The binder covered a patch of the chemotaxis protein CheW made of several β-strands and their adjoining loops, a surface that presented hydrophobic side chains alongside exposed backbone groups and a few charged residues. All structures and outcomes described here were computed rather than measured, with binding predicted from a model's score for the interface.

Target sequence: MAASESAREVVTLEMQGEVFAIDAHWVREILDMVPVTEVPNARPFVSGLINVRGKVVPLADLRLRFGMPQSPPTVDTRVIVIDAMVDGEPTAVGILADRVYEVTEIAPAAIEETPRIGLRWRPEYISGIGKLGGDFIIILDMEQVLAVGSAAAQ

Starting binder sequence: SWREKMKKAVEKYKKDYEKYLKVIEKNPALKKIYDAIKEEFEENYSEDNKDYFYLAIYPLVKYPELFIGSDPKNVARSLLFFASLAIN

Structure prediction before any mutation:
Amino acid sequence: MAASESAREVVTLEMQGEVFAIDAHWVREILDMVPVTEVPNARPFVSGLINVRGKVVPLADLRLRFGMPQSPPTVDTRVIVIDAMVDGEPTAVGILADRVYEVTEIAPAAIEETPRIGLRWRPEYISGIGKLGGDFIIILDMEQVLAVGSAAAQ
Amino acid sequence: SWREKMKKAVEKYKKDYEKYLKVIEKNPALKKIYDAIKEEFEENYSEDNKDYFYLAIYPLVKYPELFIGSDPKNVARSLLFFASLAIN
């Protein structure tokens, strides 16, 4: 059920030693870690707000969505800025990553549907499992991960 | 649990809402952003998500310097999206 005729271009990233991928068409830019304005009483593991060249952007820590332990930022920590489609409008959000790798392509034949049994991660957040260089890569469903639902207009 | 903490925080923001309005009304730049948040919420969110609205107002009042010079509609969209992420 993946895109039938073309390779899927993805940005690969690491969270807690596991390799994930975000479809590259989501990605606006990749930044070094920046200061975070934490909002008190948010979910304990929701990061807060960041400033990206004068624009205020939410920072999401996907480790919270996947029930992963959090660790402090390192020199390798990156923020992947993506465009989420909120009510038909691109809305920037930063995705916290322990490490970001290169943009690469995953052939459609190398993408399998999310297995129903044996998967550590919630299948609703995963659009597929890719195989790259003999390794398995978890391809994220960013619309589901970010819970980007249109309000009453949908 | 974090869900209980978030629920308590939103209840406090609801109780403090009138105080927040007084702060916002004194600052024209914040008022523009507040109006944009209200408009964005009314256009694109259901009343079942009213907690997002109250949570979105809190950073506007507590960290106003973060929003200086920013486009009010973009800020409104970002703050409501932030609120949805924080609550869900």
């Amino acid at each position: 059920m993946a895109a039938s005729e073309s390779a899927r271009e993805v940005v690969t990233l690491e969270m807690q030693g596991e390799v994930f991928a975000i479809d590259a068409h989501w990605v606006r830019e990749i930044l070094d870690m920046v200061p975070v304005t934490e909002v008190p009483n948010a979910r304990p593991f929701v990061s807060g707000l960041i400033n990206v060249r004068g624009k205020v952007v939410p920072l999401a820590d996907l480790r919270l969505r996947f029930g992963m332990p959090q660790s402090p930022p390192t020199v390798d920590t990156r923020v992947i800025v993506i465009d989420a489609m909120v009510d038909g409008e691109p809305t920037a959000v930063g995705i916290l990553a322990d490490r970001v790798y290169e943009v690469t392509e995953i052939a459609p034949a190398a993408i399998e549907e999310t297995p129903r049994i044996g998967l550590r991660w919630r299948p609703e957040y995963i659009s597929g499992i890719g195989k790259l260089g003999g390794d398995f890569i978890i391809i994220l469903d960013m619309e589901q991960v970010l819970a980007v639902g249109s309000a009453a207009a949908q | 649990s974090w869900r209980e903490k978030m629920k308590k925080a939103v209840e406090k923001y609801k109780k403090d809402y009138e105080k927040y309005l007084k702060v916002i009304e004194k600052n024209p730049a914040l008022k523009k952003i507040y109006d944009a948040i209200k408009e964005e919420f009314e256009e694109n969110y259901s009343e079942d998500n009213k907690d997002y609205f109250y949570l979105a107002i809190y950073p506007l009042v507590k960290y106003p310097e973060l929003f200086i010079g920013s486009d009010p509609k973009n800020v409104a969209r970002s703050l409501l999206f932030f609120a949805s992420l924080a609550i869900n």

The starting design was an 88-residue helical minibinder. Its fourth helix placed F81 against target residues including V86 and V93, and F82 against others including V39, L49 and P58. Its first and third helices met the target loop spanning T37 to P44. Each candidate was made from the best design so far and compared with it.

The first candidate, Y58→A, was predicted to weaken binding. In the binder's third helix, the tyrosine had rested on target V39 and P40, whereas alanine made no consistent contact. Binder P59 also lost its contact with target L49. A few new contacts appeared elsewhere, but apparently did not make up for the missing ring.

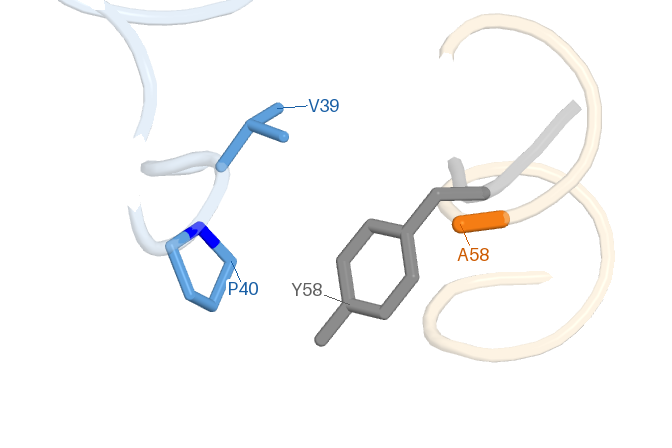
Binder mutation Y58→A beside target V39 and P40, with the old side chain in gray, the new one in orange and target residues in blue. Throughout, dashed lines are the polar contacts of just the one model drawn; the description keeps to bonds found in a majority of the models.

S46→V/R77→K left predicted binding about the same and was not retained. Binder loop position 46 had no regular partner on the target as either residue. In the fourth helix, R77 had lain against target E89 and T91, and lysine instead formed a salt bridge with E89, while binder F81 lost target V148. The charge pairing may have roughly offset the lost packing.

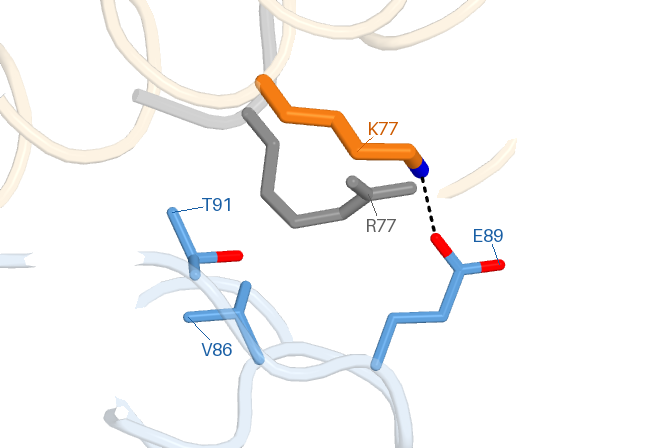
Binder mutation R77→K with target V86, E89 and T91.

A86→D was predicted to impair binding severely. This alanine, near the end of the fourth helix, had only grazed target A42, R43 and V46, yet with aspartate the binder could not be placed reliably. The site probably had too little room or water for a carboxylate, despite the nearby arginine.

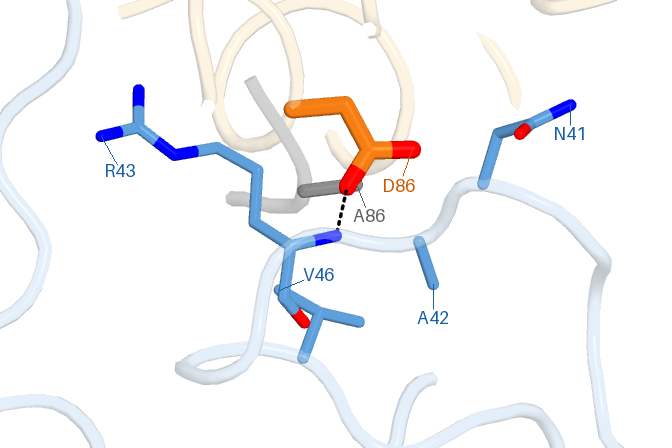
Binder mutation A86→D with target N41, A42, R43 and V46.

With E40→D, the design was superior by the score and became the best design so far. Both acids, in the binder's second helix, sat near the like charge of target D87. Elsewhere, binder M6, F82 and L85 gained contacts with target N41, A42 and F45, respectively, while binder W2 and N88 lost theirs with target R43. The shorter side chain may have eased repulsion, but the contacts offered no clear explanation.

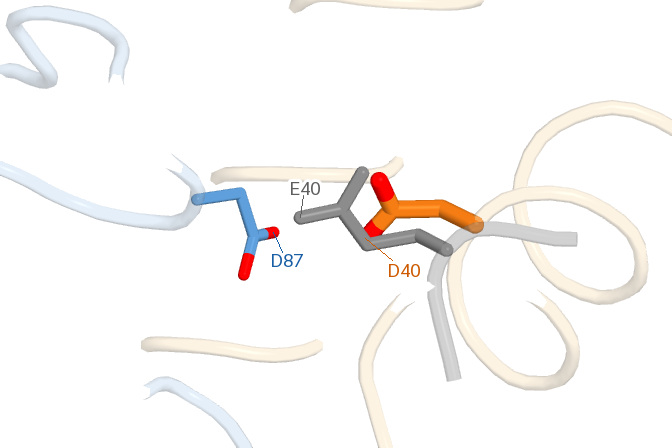
Binder mutation E40→D with target D87.

The candidate carrying L66→E was predicted to bind more weakly. From the loop after the third helix, leucine had nestled against target T37, L49 and V56, whereas glutamate merely brushed T37, N51 and V56. A charged group is costly to withdraw from water, which likely made it a poor match for this largely nonpolar patch.

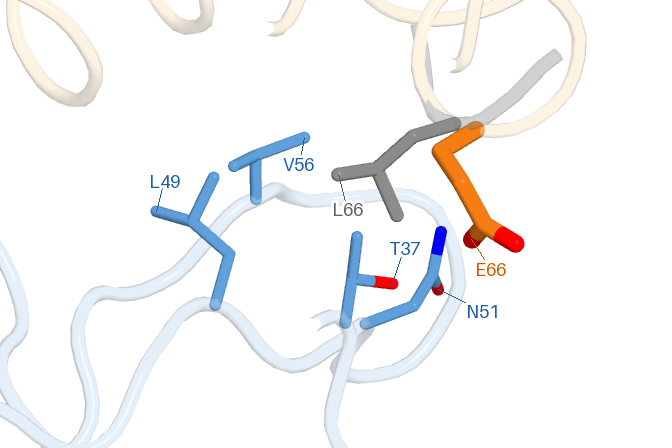
Binder mutation L66→E with target T37, L49, N51 and V56.

N49→I/L79→F was predicted to destabilize the complex greatly. Binder N49, in a loop, had made no lasting target contact, while L79 in the fourth helix had pressed on target L49. No dependable bound arrangement emerged for the mutant. Crowding by the larger phenylalanine was plausible, although an effect of the loop mutation could not be excluded.

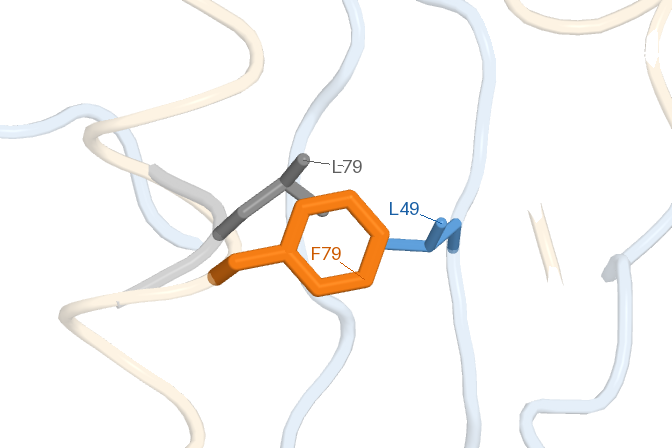
Binder mutation L79→F with target L49.

The next pair, S70→A/N74→Q, was predicted to strengthen binding, and both mutations were carried forward. Alanine at binder loop position 70 gave up the serine's hydrogen bond to the backbone of target G54. In the fourth helix, where N74 had lacked a steady partner, glutamine lay against target K55 and hydrogen-bonded to the backbone of V56. Binder V75 also gained contact with target V56, and binder D40 was no longer close to target D87. Glutamine's extra methylene may have brought its amide within reach of the strand, but neither mutation was tested alone.

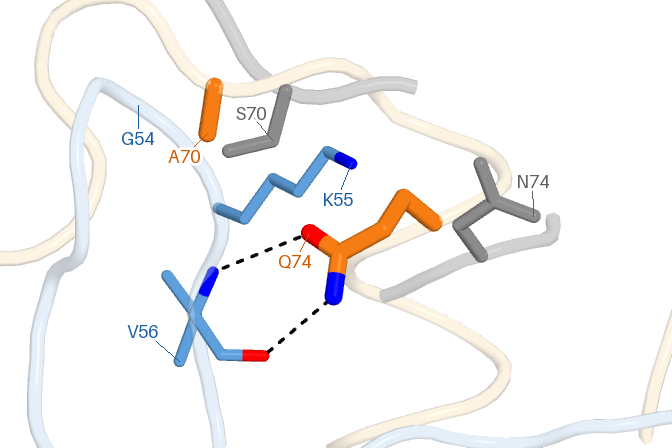
Binder mutations S70→A/N74→Q with target G54, K55 and V56.

K50→M made no appreciable difference to the score, and the best design so far stood. Neither lysine nor methionine at this third-helix position engaged the target, which probably explained why removing the charge mattered so little.

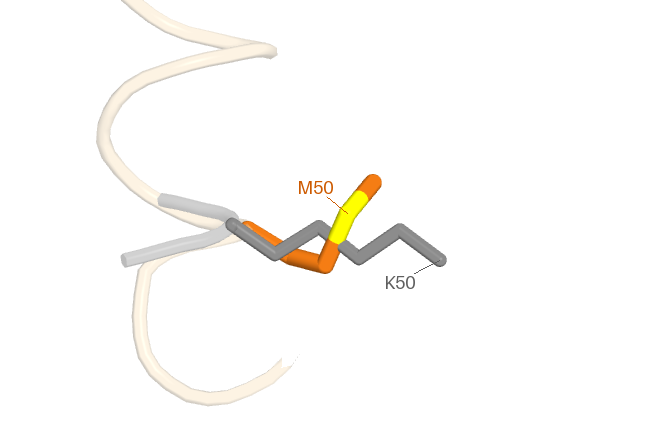
Binder mutation K50→M, with no target residue near enough to be drawn.

Y45→V/S78→M gave a candidate that was far inferior by the score. Binder Y45, in a loop, had only skimmed target V86, but S78 in the fourth helix had hydrogen-bonded to the backbone of target V56. The mutant's position on the target was uncertain. Methionine lacks the hydroxyl and needs more room, so it may have pushed the helix off the strand, though losing the tyrosine could also have disturbed the binder's fold.

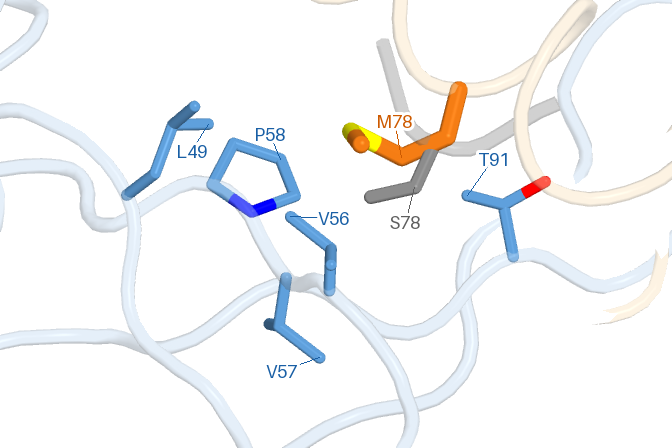
Binder mutation S78→M with target L49, V56, V57, P58 and T91.

For M6→W/L66→Y, the prediction was much weaker binding. Tryptophan in the first helix kept the methionine's contacts with target N41 and A42. Tyrosine kept the loop leucine's packing on target T37, L49 and V56 and hydrogen-bonded to the backbone of L49, I50 and N51, whereas leucine had bonded to N51 through its own backbone. Binder N88 lost a hydrogen bond to target R43, but other contacts were gained, so the contacts did not account for so large a decline.

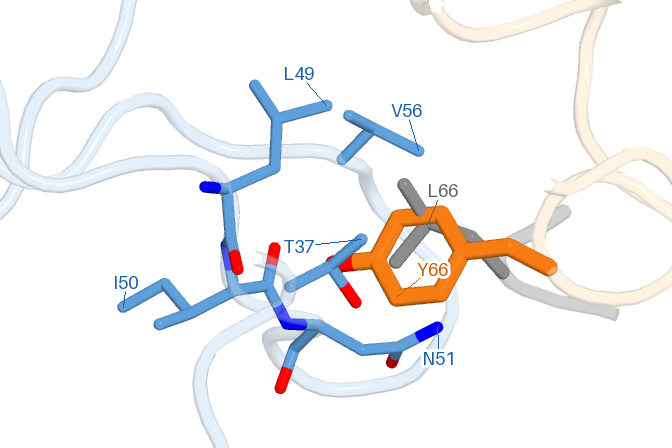
Binder mutation L66→Y with target T37, L49, I50, N51 and V56.

Predicted binding was essentially unchanged by L55→I, which was set aside. The third-helix leucine had made only glancing contact with target V39, and its isomer made none that persisted, suggesting that little of the interface was at stake.

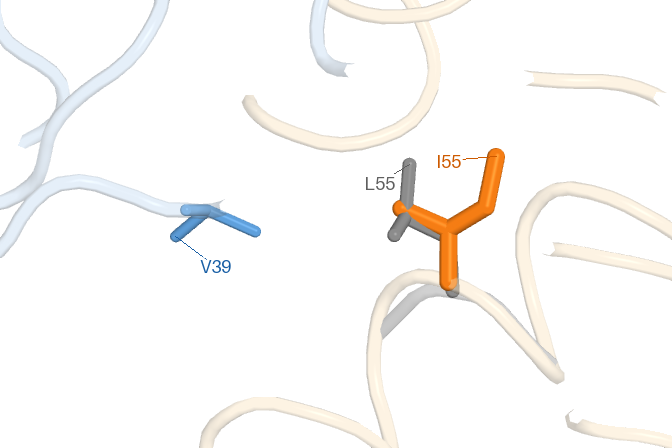
Binder mutation L55→I with target V39.

W2→E/S78→Y was predicted to weaken binding sharply. It removed both the first-helix ring that had lain on target R43 and P44 and the serine that had bonded to the backbone of target V56, and no trustworthy complex was obtained. As with methionine, a bulky residue at binder position 78 may not have fitted against the strand, but each had been accompanied by a second mutation.

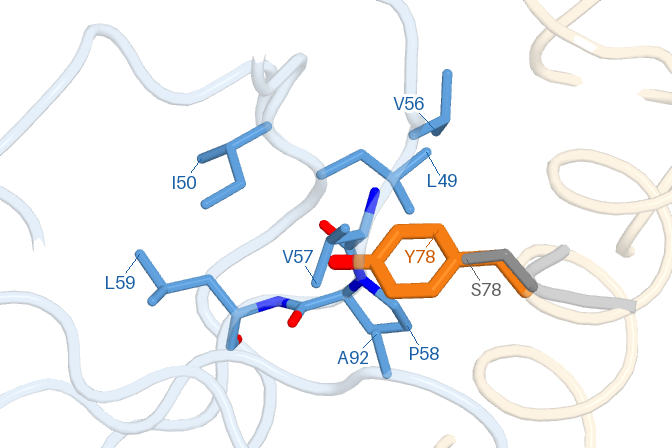
Binder mutation S78→Y, overlaid on the earlier design's pose, with target residues including L49, V56, V57 and P58.

The K50→M/P59→I candidate was predicted to bind more tightly and took over as the best design so far. Binder position 50 again had no steady target contact. Further along the third helix, P59 had touched target L49, and isoleucine reached both V39 and L49. Binder I68 gained a backbone hydrogen bond to target N51, and binder F82 and L85 added packing, although Y58 lost its contacts with target V39 and P40. Because K50→M alone had been neutral, the gain probably came from isoleucine, whose branched side chain could cover more of the hydrophobic surface.

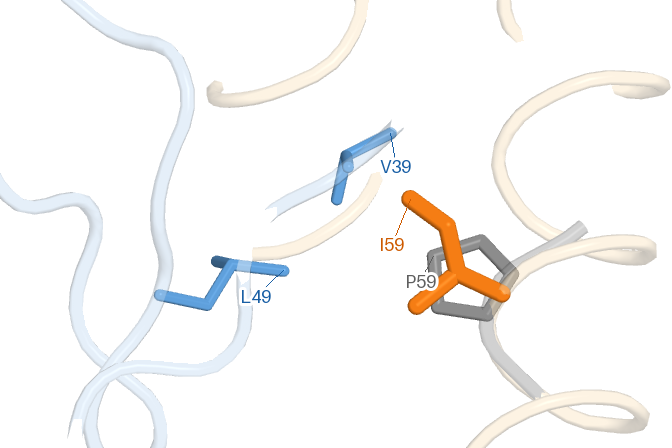
Binder mutation P59→I with target V39 and L49.

Together, L55→P/L66→M were predicted to destabilize the complex markedly. Proline lost the leucine's slight contact with target V39. Methionine in the loop retained target T37, L49 and V56 but not I50 or N51, and the backbone hydrogen bonds from binder positions 66 and 68 to N51 both disappeared. Proline may have distorted the third helix, or methionine may have seated the loop less well; the two effects could not be separated.

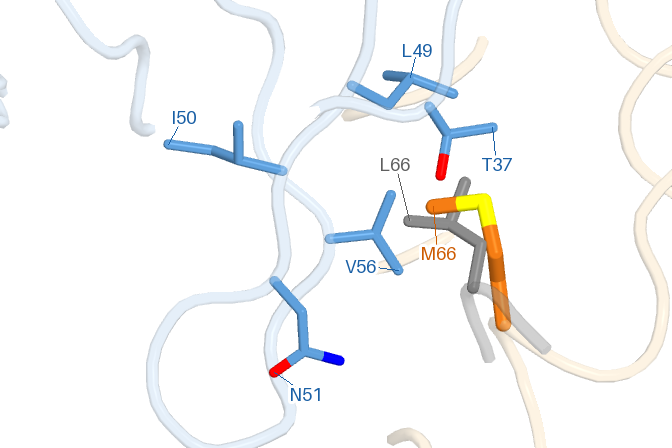
Binder mutation L66→M with target T37, L49, I50, N51 and V56.

Y63→T/F82→G was predicted to impair binding greatly. In the binder loop, threonine still touched target T37 but lost the tyrosine's hydrogen bond to the backbone of E38. In the fourth helix, F82 had been surrounded by target V39, V46, S47, G48, L49 and P58, whereas glycine scarcely reached V46 and P58. Emptying this hydrophobic site was a likely cause, though both mutations may have contributed.

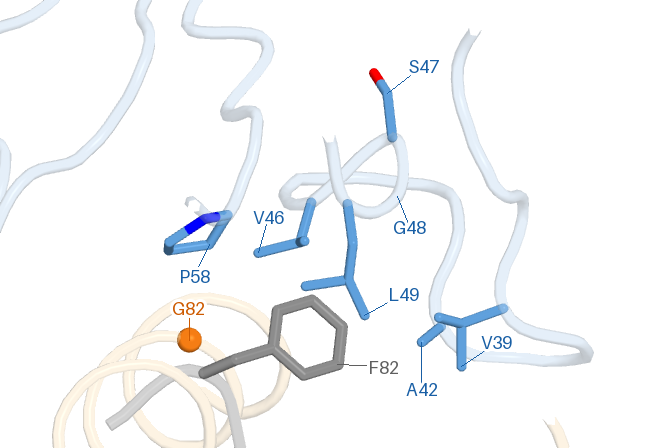
Binder mutation F82→G with target residues including V39, V46, L49 and P58.

The best design overall carried E40→D/K50→M/P59→I/S70→A/N74→Q. It was far superior to the starting design by the score, and its interface was predicted with confidence.

Final binder sequence: SWREKMKKAVEKYKKDYEKYLKVIEKNPALKKIYDAIKEDFEENYSEDNMDYFYLAIYILVKYPELFIGADPKQVARSLLFFASLAIN

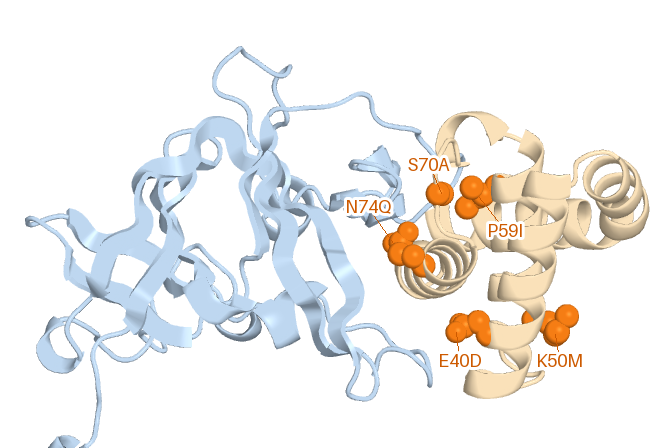
The final complex, with the target in pale blue, the binder in pale orange and side chains that differ from the start as orange spheres.

Overall, the predictions favored a binder that covered target V39, L49 and V56 with nonpolar side chains while hydrogen-bonding to the nearby backbone. The fourth helix carried much of this interface, with aromatic rings at 81 and 82, leucine at 79, and a small serine at 78 and a longer glutamine at 74 both bonding to the backbone of target V56. Aliphatic residues at binder positions 59 and 66 extended the hydrophobic cover, Y63 bonded to target E38, and the loop backbone engaged target N51. At the rim, binder W2 and M6 lay on the target loop, and aspartate was preferred to glutamate at binder position 40.

Single mutations argued against an acidic residue at binder position 66 or 86, and against trimming Y58 to alanine, at least in the starting design. Paired mutations argued, less directly, against added bulk at 78 or 79, proline at 55, other replacements for L66 and removal of the F82 ring.